Substitutions in a minibinder against a DUF4157 domain-containing protein

A lone glutamine sits among leucine and phenylalanine side chains on one helix of the target, a DUF4157 domain-containing protein from unclassified Acidobacteriota. All structures and outcomes here are computed predictions rather than measurements, and real binding may differ.

The target sequence, which may be one domain of the protein: MSLLKSFLPSIAPKVQGWIEEQRAKHIGGARVLTDGEHERLAGYFPDAALTAARVKTVQRIENPPFLEGLLKQAAFFGIRVQFDFNGVSGITFVDCILVKEKAPSADLLFHEMVHVEQYRQLGTEGFVQAYVRGMVDGGLVYERIPLEAIASEMTARFAAGEKFNVADELAASLRARGYLQDDNTGRQGKC

The starting design, a 64-residue minibinder: NELTEEEKDELFEKLLKELEKIFKKLQKKYEKAVKKGYDPAEARNMALQEYLEQFLKILKKASQ

The two are predicted to dock like this:
């Protein structure tokens, strides 16, 4: 247990590098939100976040290279791995959303846009630190990662027709969990 | 913090290499057991138990 947590400083930079590499790889081929997508999500997110977001349809979402060996071992033993990205419908790399379908559902886009706003509020480094620490603390269970739980809860409210300001509620939730202490990370200008 | 960030990264990479070596050995044992007629699911579970035991040994040694 303590050894796994002691590897967090080694894991987090590798995850951040992978995220930045994936964003750089895909952002140039990604589209803006369609008018319909933008209209459906308007009022939930800052207009700046919706305007900045990019979406790309891909056939396969790659896993981080440093995990490929472990994923092959898990597959051999028949162990379901919560962080095998091949099986996800979408993923967010800062402002670049990858999806597997040409017309992603509003619920999927909402969920990924919550991650875009999490990146905007935490910065990429802050997002990765919170995400990886949450994954380790939650025993590598996707639903126990606080950033994912927040996104899932907000998506359920969106799907139920509830109206709310994501940025305001996210800031409160991240502060309550100790991920957002003040807004010093915003001074570096990373979104 | 007794270890530098570079030393922690080297330790992490070494852990991954050791696990890969253990996995390759256990995969060979699994293949031999199945060839001898053992049930593949049982052979796989035995390999998993040994993998976890070796992983715990690595963790105990590193925590000393």
């Amino acid at each position: 247990m303590s050894l796994l947590k002691s590897f967090l400083p080694s894991i987090a930079p590798k995850v951040q590098g992978w995220i930045e590499e994936q964003r750089a790889k895909h952002i140039g081929g990604a589209r803006v939100l369609t008018d319909g997508e933008h209209e459906r999500l308007a009022g939930y997110f800052p207009d700046a976040a919706l305007t900045a977001a990019r979406v790309k349809t891909v056939q396969r979402i790659e896993n981080p290279p440093f995990l490929e060996g472990l994923l092959k071992q898990a597959a051999f033993f028949g162990i379901r791995v919560q962080f095998d990205f091949n099986g996800v419908s979408g993923i967010t790399f800062v402002d670049c959303i990858l999806v597997k379908e040409k017309a992603p559902s509003a619920d999927l886009l909402f969920h990924e846009m919550v991650h875009v706003e999490q990146y905007r509020q935490l910065g990429t480094e802050g997002f990765v630190q919170a995400y990886v620490r949450g994954m380790v603390d939650g025993g590598l269970v996707y639903e126990r990662i606080p950033l994912e739980a927040i996104a899932s809860e907000m998506t359920a409210r969106f799907a139920a027709g509830e109206k709310f300001n994501v940025a305001d509620e996210l800031a409160a939730s991240l502060r309550a969990r100790g991920y957002l202490q003040d807004d010093n990370t915003g001074r570096q200008g990373k979104c | 913090n007794e270890l530098t960030e570079e030393e922690k990264d080297e330790l992490f990479e070494k852990l991954l290499k050791e696990l890969e070596k253990i996995f390759k050995k256990l995969q060979k044992k699994y293949e031999k057991a199945v060839k001898k007629g053992y049930d593949p699911a049982e052979a796989r579970n035995m390999a998993l138990q040994e993998y976890l035991e070796q992983f715990l040994k690595i963790l105990k040694k590193a925590s000393q």

The binder's first helix runs from target Phe7, Ser10 and Lys14 across to target Gln73, Phe76 and Phe77, and its second helix returns toward target Leu3. Each new design is made from the best so far, the current lead, and compared with it.

The first design combines L19F and L59A. Binder Leu19, on the first helix, only grazes target Leu70 and Gln73, while Leu59, on the second, rests against target Leu3. The pair scores below the starting design. No reliable placement on the target emerges, so the reason is a guess: the ring may crowd the interface, or alanine may be too short to reach Leu3.

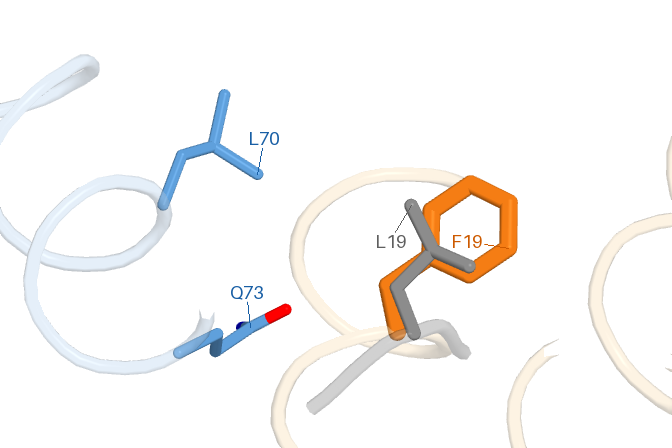
L19F beside target Leu70 and Gln73, with the old side chain in gray, the new one in orange and target residues in blue. Only one of the repeated predictions is pictured each time, with dashes for its possible hydrogen bonds; the text goes by what most predictions agree on, which may be fewer bonds.

Next come K8E and L19H. Binder Lys8, early in the first helix, has a backbone hydrogen bond with target Ser10, and Leu19 lies at the fringe of target Leu70 and Gln73. The result is a predicted loss. The arrangement of the complex is uncertain, but both new side chains are polar and may be poorly suited to the target's nonpolar surfaces nearby.

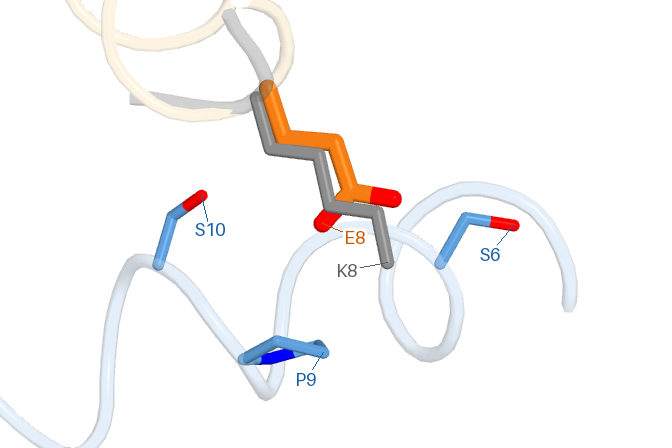
K8E with target Ser6, Pro9 and Ser10.

F12W and R44G alter opposite ends of the interface. Binder Phe12 nestles among target Phe7, Ser10, Ile11 and Lys14, while binder Arg44 hydrogen bonds to the backbone of target Phe76 and leans on Phe77. This design is inferior by the score, and its contacts cannot be trusted. Tryptophan may be too large for the space, while glycine removes a side chain and tends to weaken a helix.

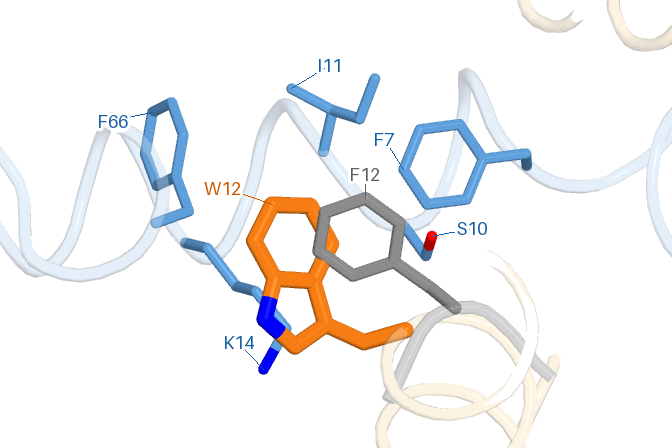
F12W among target Phe7, Ser10, Ile11, Lys14 and Phe66.

On the binder's second helix, A47V and L48F enlarge two neighbors. Ala47 just brushes target Phe77, and Leu48 lies against the same ring. Together they are predicted to diminish binding, with no clear docking arrangement. The added bulk may not fit, or valine, which branches close to the backbone, may suit the helix less than alanine.

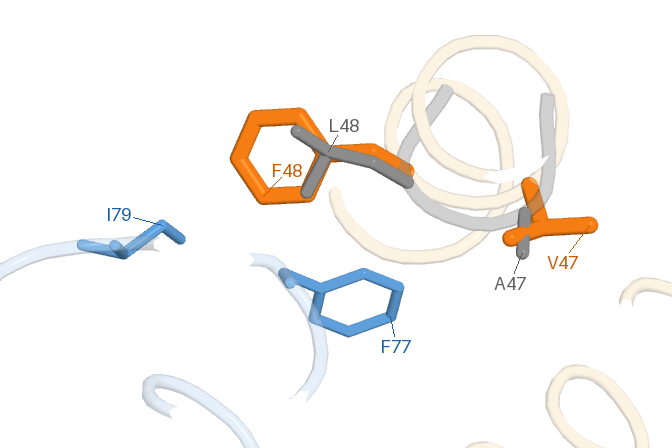
L48F and A47V near target Phe77 and Ile79.

D9S and L16A shorten two side chains on the first helix. Binder Asp9 forms a salt bridge with target Lys14, and binder Leu16 touches target Leu70. The design scores below the current lead. Its position on the target is unresolved, though giving up either a charge pair or a hydrophobic contact could account for the loss.

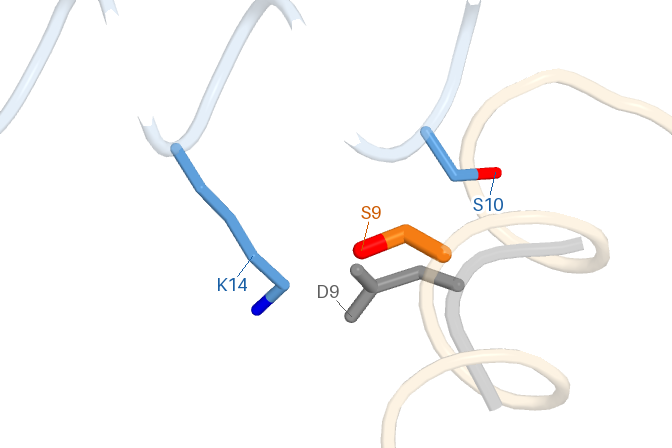
D9S with target Ser10 and Lys14.

Another design pairs L19I with E20L. Binder Leu19 makes only glancing contact with target Leu70 and Gln73, as binder Glu20 does with Gln73. The pair is predicted to destabilize the complex, and no dependable contacts explain why. One possibility is that leucine, unable to hydrogen bond through its side chain, is a poorer neighbor for the glutamine. The starting design remains the current lead.

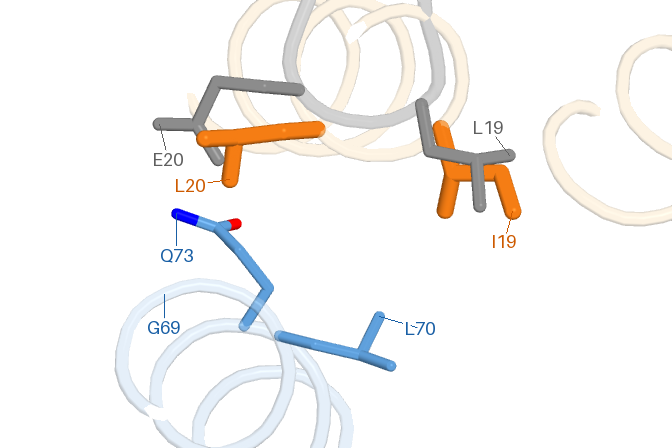
E20L and L19I opposite target Gly69, Leu70 and Gln73.

K8I replaces the binder lysine whose contact is the backbone hydrogen bond with target Ser10. This design scores far above the start and becomes the current lead. Ile8 now lies against target Phe7 and Pro9. An aromatic ring and a proline ring offer a nonpolar surface, which a compact hydrophobic side chain probably covers better than lysine or the glutamate tried earlier. Because the substitution comes alone, the gain can be assigned to it.

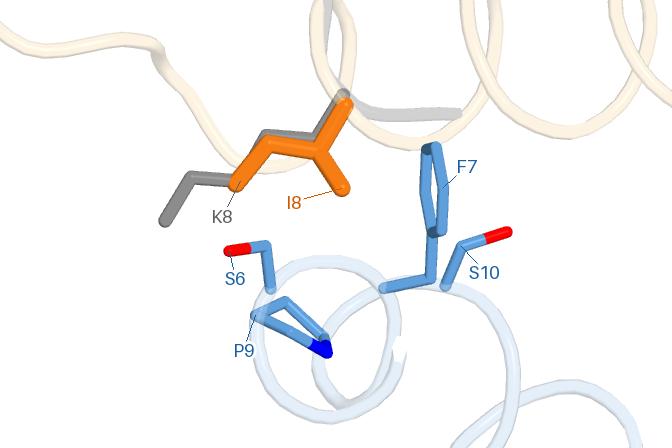
K8I with target Ser6, Phe7, Pro9 and Ser10.

With Ile8 in place, the next design adds L16Y and Y51N. Binder Leu16 contacts target Leu70, while binder Tyr51 hydrogen bonds to target Gln73 and presses against both it and Phe77. A large predicted loss follows, and the binder has no well-defined position. Asparagine may be too short to take over the tyrosine's contacts, or the new tyrosine may be too bulky beside Leu70.

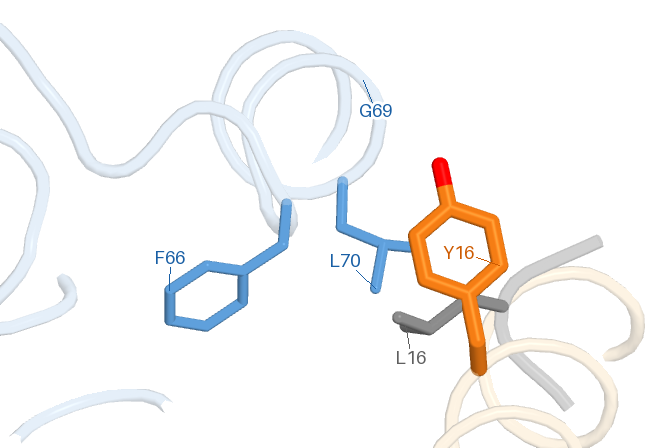
L16Y near target Phe66, Gly69 and Leu70.

Y38M and L48R come next. Binder Tyr38 sits in the loop between the helices without consistently touching the target, and in the current lead Leu48 meets target Phe77 and Ile79. The design is far inferior by the score and cannot be placed reliably. A charge beside two hydrophobic residues is a plausible cause, although the loop substitution could contribute.

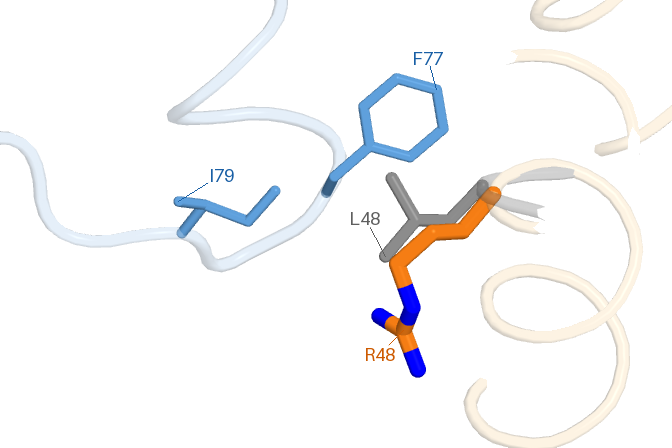
L48R laid onto the earlier design's pose, with target Phe77 and Ile79.

Q27R changes a single residue late in the binder's first helix, where Gln27 rests on target Phe76. It is predicted to diminish binding sharply. The geometry of the complex is left in doubt, but a longer, positively charged side chain may fit this aromatic patch less well than neutral glutamine.

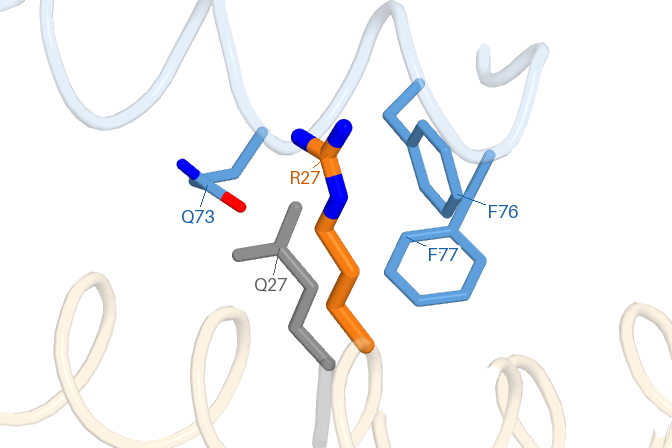
Q27R with target Gln73, Phe76 and Phe77.

L48R now appears alone, replacing the binder leucine that touches target Phe77 and Ile79. It scores far below the current lead, again without a trustworthy placement. The arginine is therefore enough to cause a loss in this background without Y38M, perhaps because the binder depends here on leucine's hydrophobic contact.

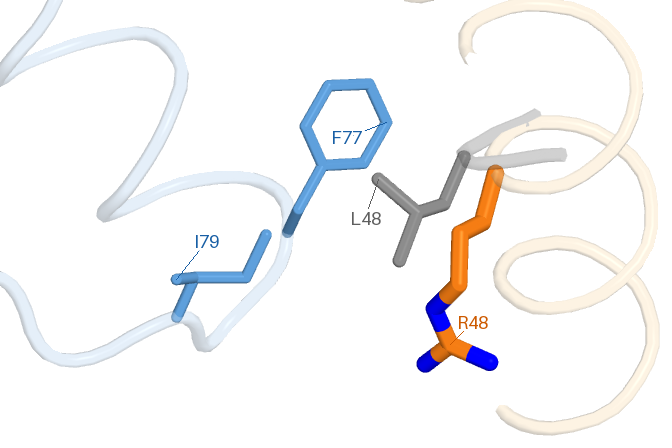
L48R beside target Phe77 and Ile79, overlaid on the earlier design's pose.

L15F and A62Y put an aromatic ring on each helix. Binder Leu15 touches target Phe7, whereas Ala62, near the binder's C-terminus, has no regular partner on the target. The pair brings a predicted gain, and both substitutions join Ile8 in the current lead. Phe15 and Tyr62 each lie against target Phe7, and binder Ser63 gains contact with that ring and a backbone hydrogen bond with target Ser6. Enclosing Phe7 from both helices probably secures this end of the interface, though neither substitution can be credited separately.

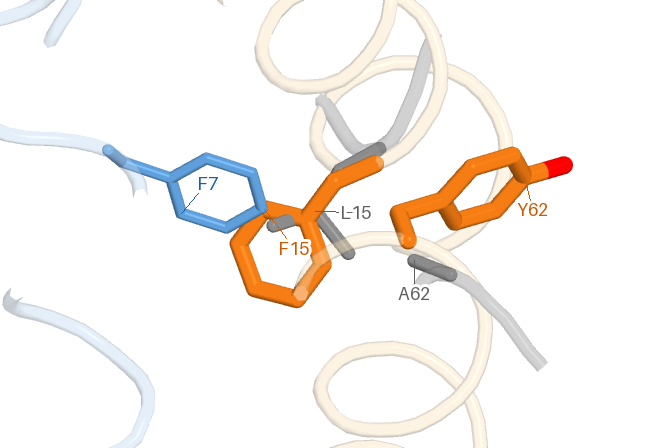
L15F and A62Y around target Phe7.

The following design combines L48R with S63A. Binder Leu48 still meets target Phe77 and Ile79, and binder Ser63 touches target Leu3 and Phe7 alongside its backbone bond with Ser6. The combination is predicted to stabilize the complex and becomes the current lead. Arg48 keeps both of leucine's partners and adds a hydrogen bond to the backbone of target Phe77, while Ala63 keeps serine's contacts. Binder Ala47 now settles against target Phe77, and binder Tyr51 and Leu52 reach target Ile79, although Tyr62 loses its contact with Phe7.

Alanine favors helices and suits nonpolar neighbors, so S63A may supply the gain. Alternatively, a firmer hold around target Phe7 may let the arginine find a useful position. Both the background and the accompanying substitution differ from the earlier L48R designs, so these explanations cannot be separated.

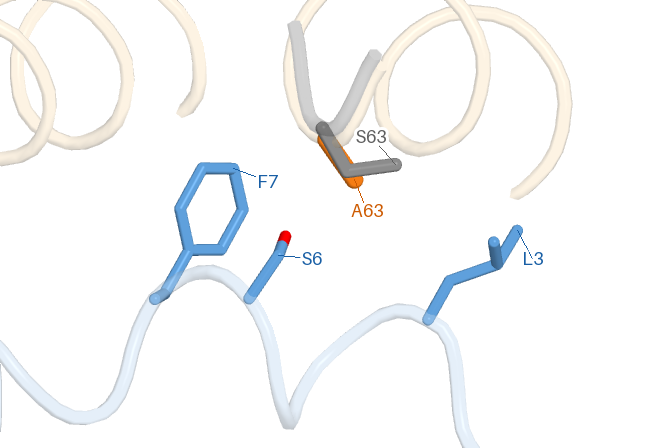
S63A with target Leu3, Ser6 and Phe7.

Q27R is made in this new background, where binder Gln27 still lies against target Phe76. The outcome is a large predicted loss. Arg27 touches both target Phe76 and Phe77, so the contacts do not explain the result. The cost may come from partly burying a charge, or from adding one to a lysine-rich stretch of the binder.

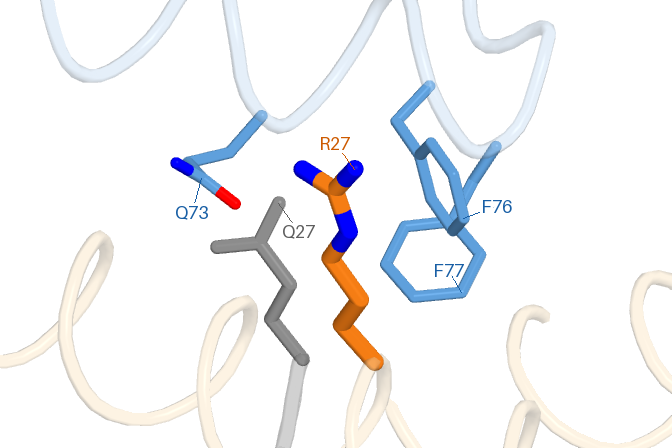
Q27R facing target Gln73, Phe76 and Phe77.

Y51F removes only a hydroxyl group. Binder Tyr51 hydrogen bonds to target Gln73 and fits against Gln73, Phe77 and Ile79. The design scores far below the current lead. Phe51 retains only Ile79, and other contacts shift: binder Glu20 loses a hydrogen bond to target Gln73, binder Phe23 leaves target Phe76, and binder Arg48 no longer rests on target Phe77. Binder Phe15 picks up target Leu3, and binder Leu19 and Phe23 pick up target Leu70, but these do not compensate. The hydroxyl's bond to the glutamine likely keeps the surfaces aligned.

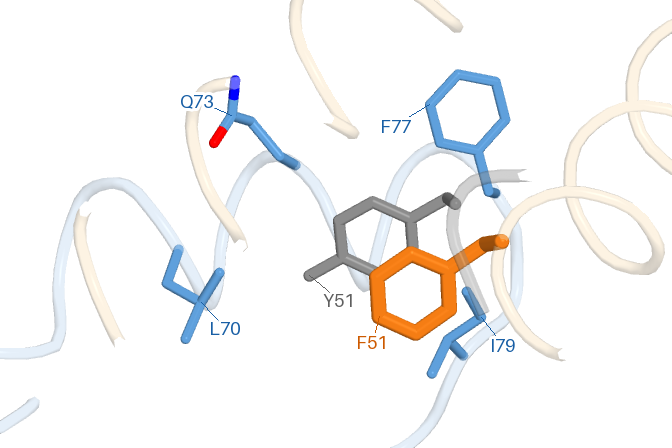
Y51F with target Leu70, Gln73, Phe77 and Ile79.

Q27R is then paired with A41G. Binder Gln27 contacts target Phe76, while Ala41, early in the second helix, makes no persistent contact with the target. This design is inferior by the score. Arg27 stays on Phe76 and Gly41 gains no partner, so the contacts explain neither the loss nor why it is milder than with Q27R alone.

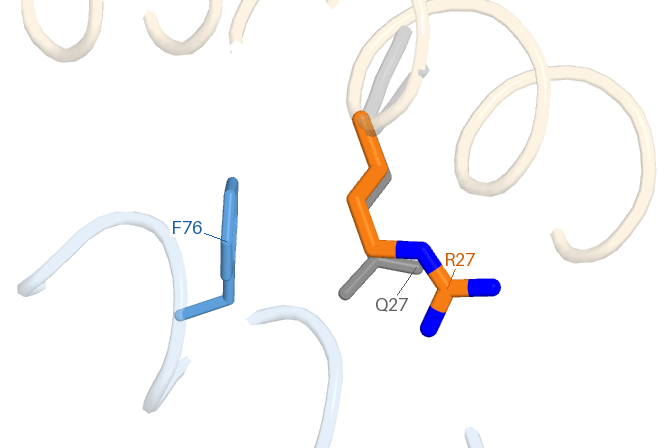
Q27R beside target Phe76.

D9M and R48D alter a charge on each helix. Binder Asp9 touches and hydrogen bonds to target Ser10 and pairs with target Lys14, while binder Arg48 bonds to the backbone of target Phe77 and lies along Phe77 and Ile79. The pair is predicted to destabilize the complex greatly, leaving no credible bound arrangement. Methionine cannot form the salt bridge, and aspartate is short and cannot donate arginine's hydrogen bond, so either may be responsible.

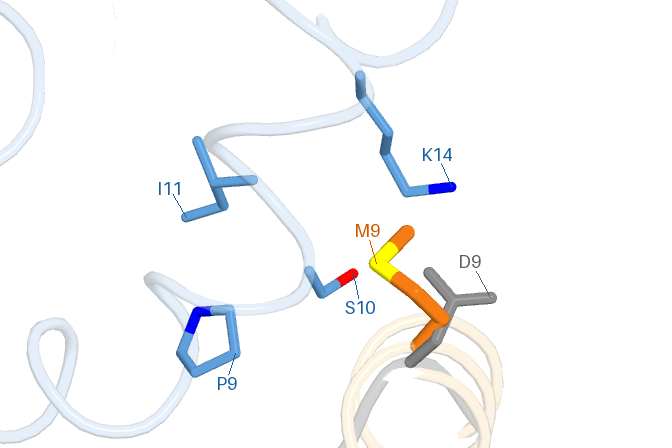
D9M laid onto the earlier design's pose, with target Pro9, Ser10, Ile11 and Lys14.

The best design overall carries K8I, L15F, L48R, A62Y and S63A. It scores far above the start, and its interface is predicted with confidence.

Its sequence: NELTEEEIDELFEKFLKELEKIFKKLQKKYEKAVKKGYDPAEARNMARQEYLEQFLKILKKYAQ

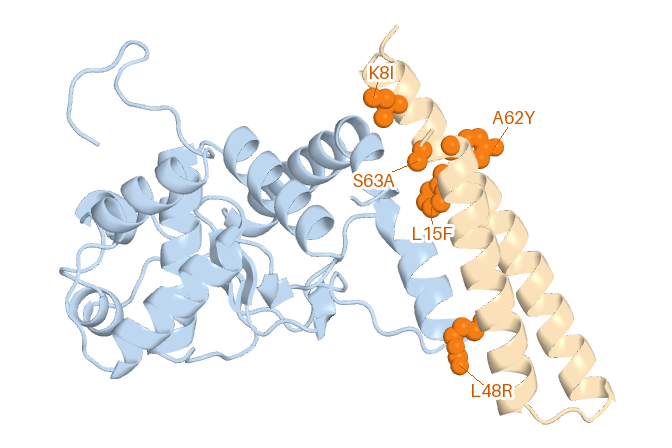
The whole final complex, with the target in pale blue, the binder in pale orange and side chains that differ from the start as orange spheres.

The predictions favor a binder that covers two hydrophobic patches and keeps specific polar bonds beside them. Around target Phe7, they favor a nonpolar side chain at binder position 8, where isoleucine gives the only gain traced to a single substitution. Binder Phe12, Phe15, Leu59 and a small residue at 63 complete this cluster, while Tyr62 is retained without a clear final contact. Next to it, the acidic binder residues Asp9 and Glu13 pair with target Lys14.

Around target Phe76, Phe77 and Ile79, the preferred binder offers the rings of Phe23 and Tyr30, a neutral Gln27, and Arg44 to bond with the target backbone. Position 51 calls for tyrosine, whose hydroxyl joins binder Glu20 in engaging target Gln73. Position 48 takes leucine or arginine, but arginine is favored only in the design that also has Phe15, Tyr62 and Ala63.

The clearest things to avoid, by these predictions, are arginine at binder position 27 and loss of the hydroxyl at 51. Replacing binder Asp9, Phe12, Leu16, Leu19, Arg44 or Leu59 also accompanies predicted losses, though that evidence is weaker because each was changed only alongside another residue.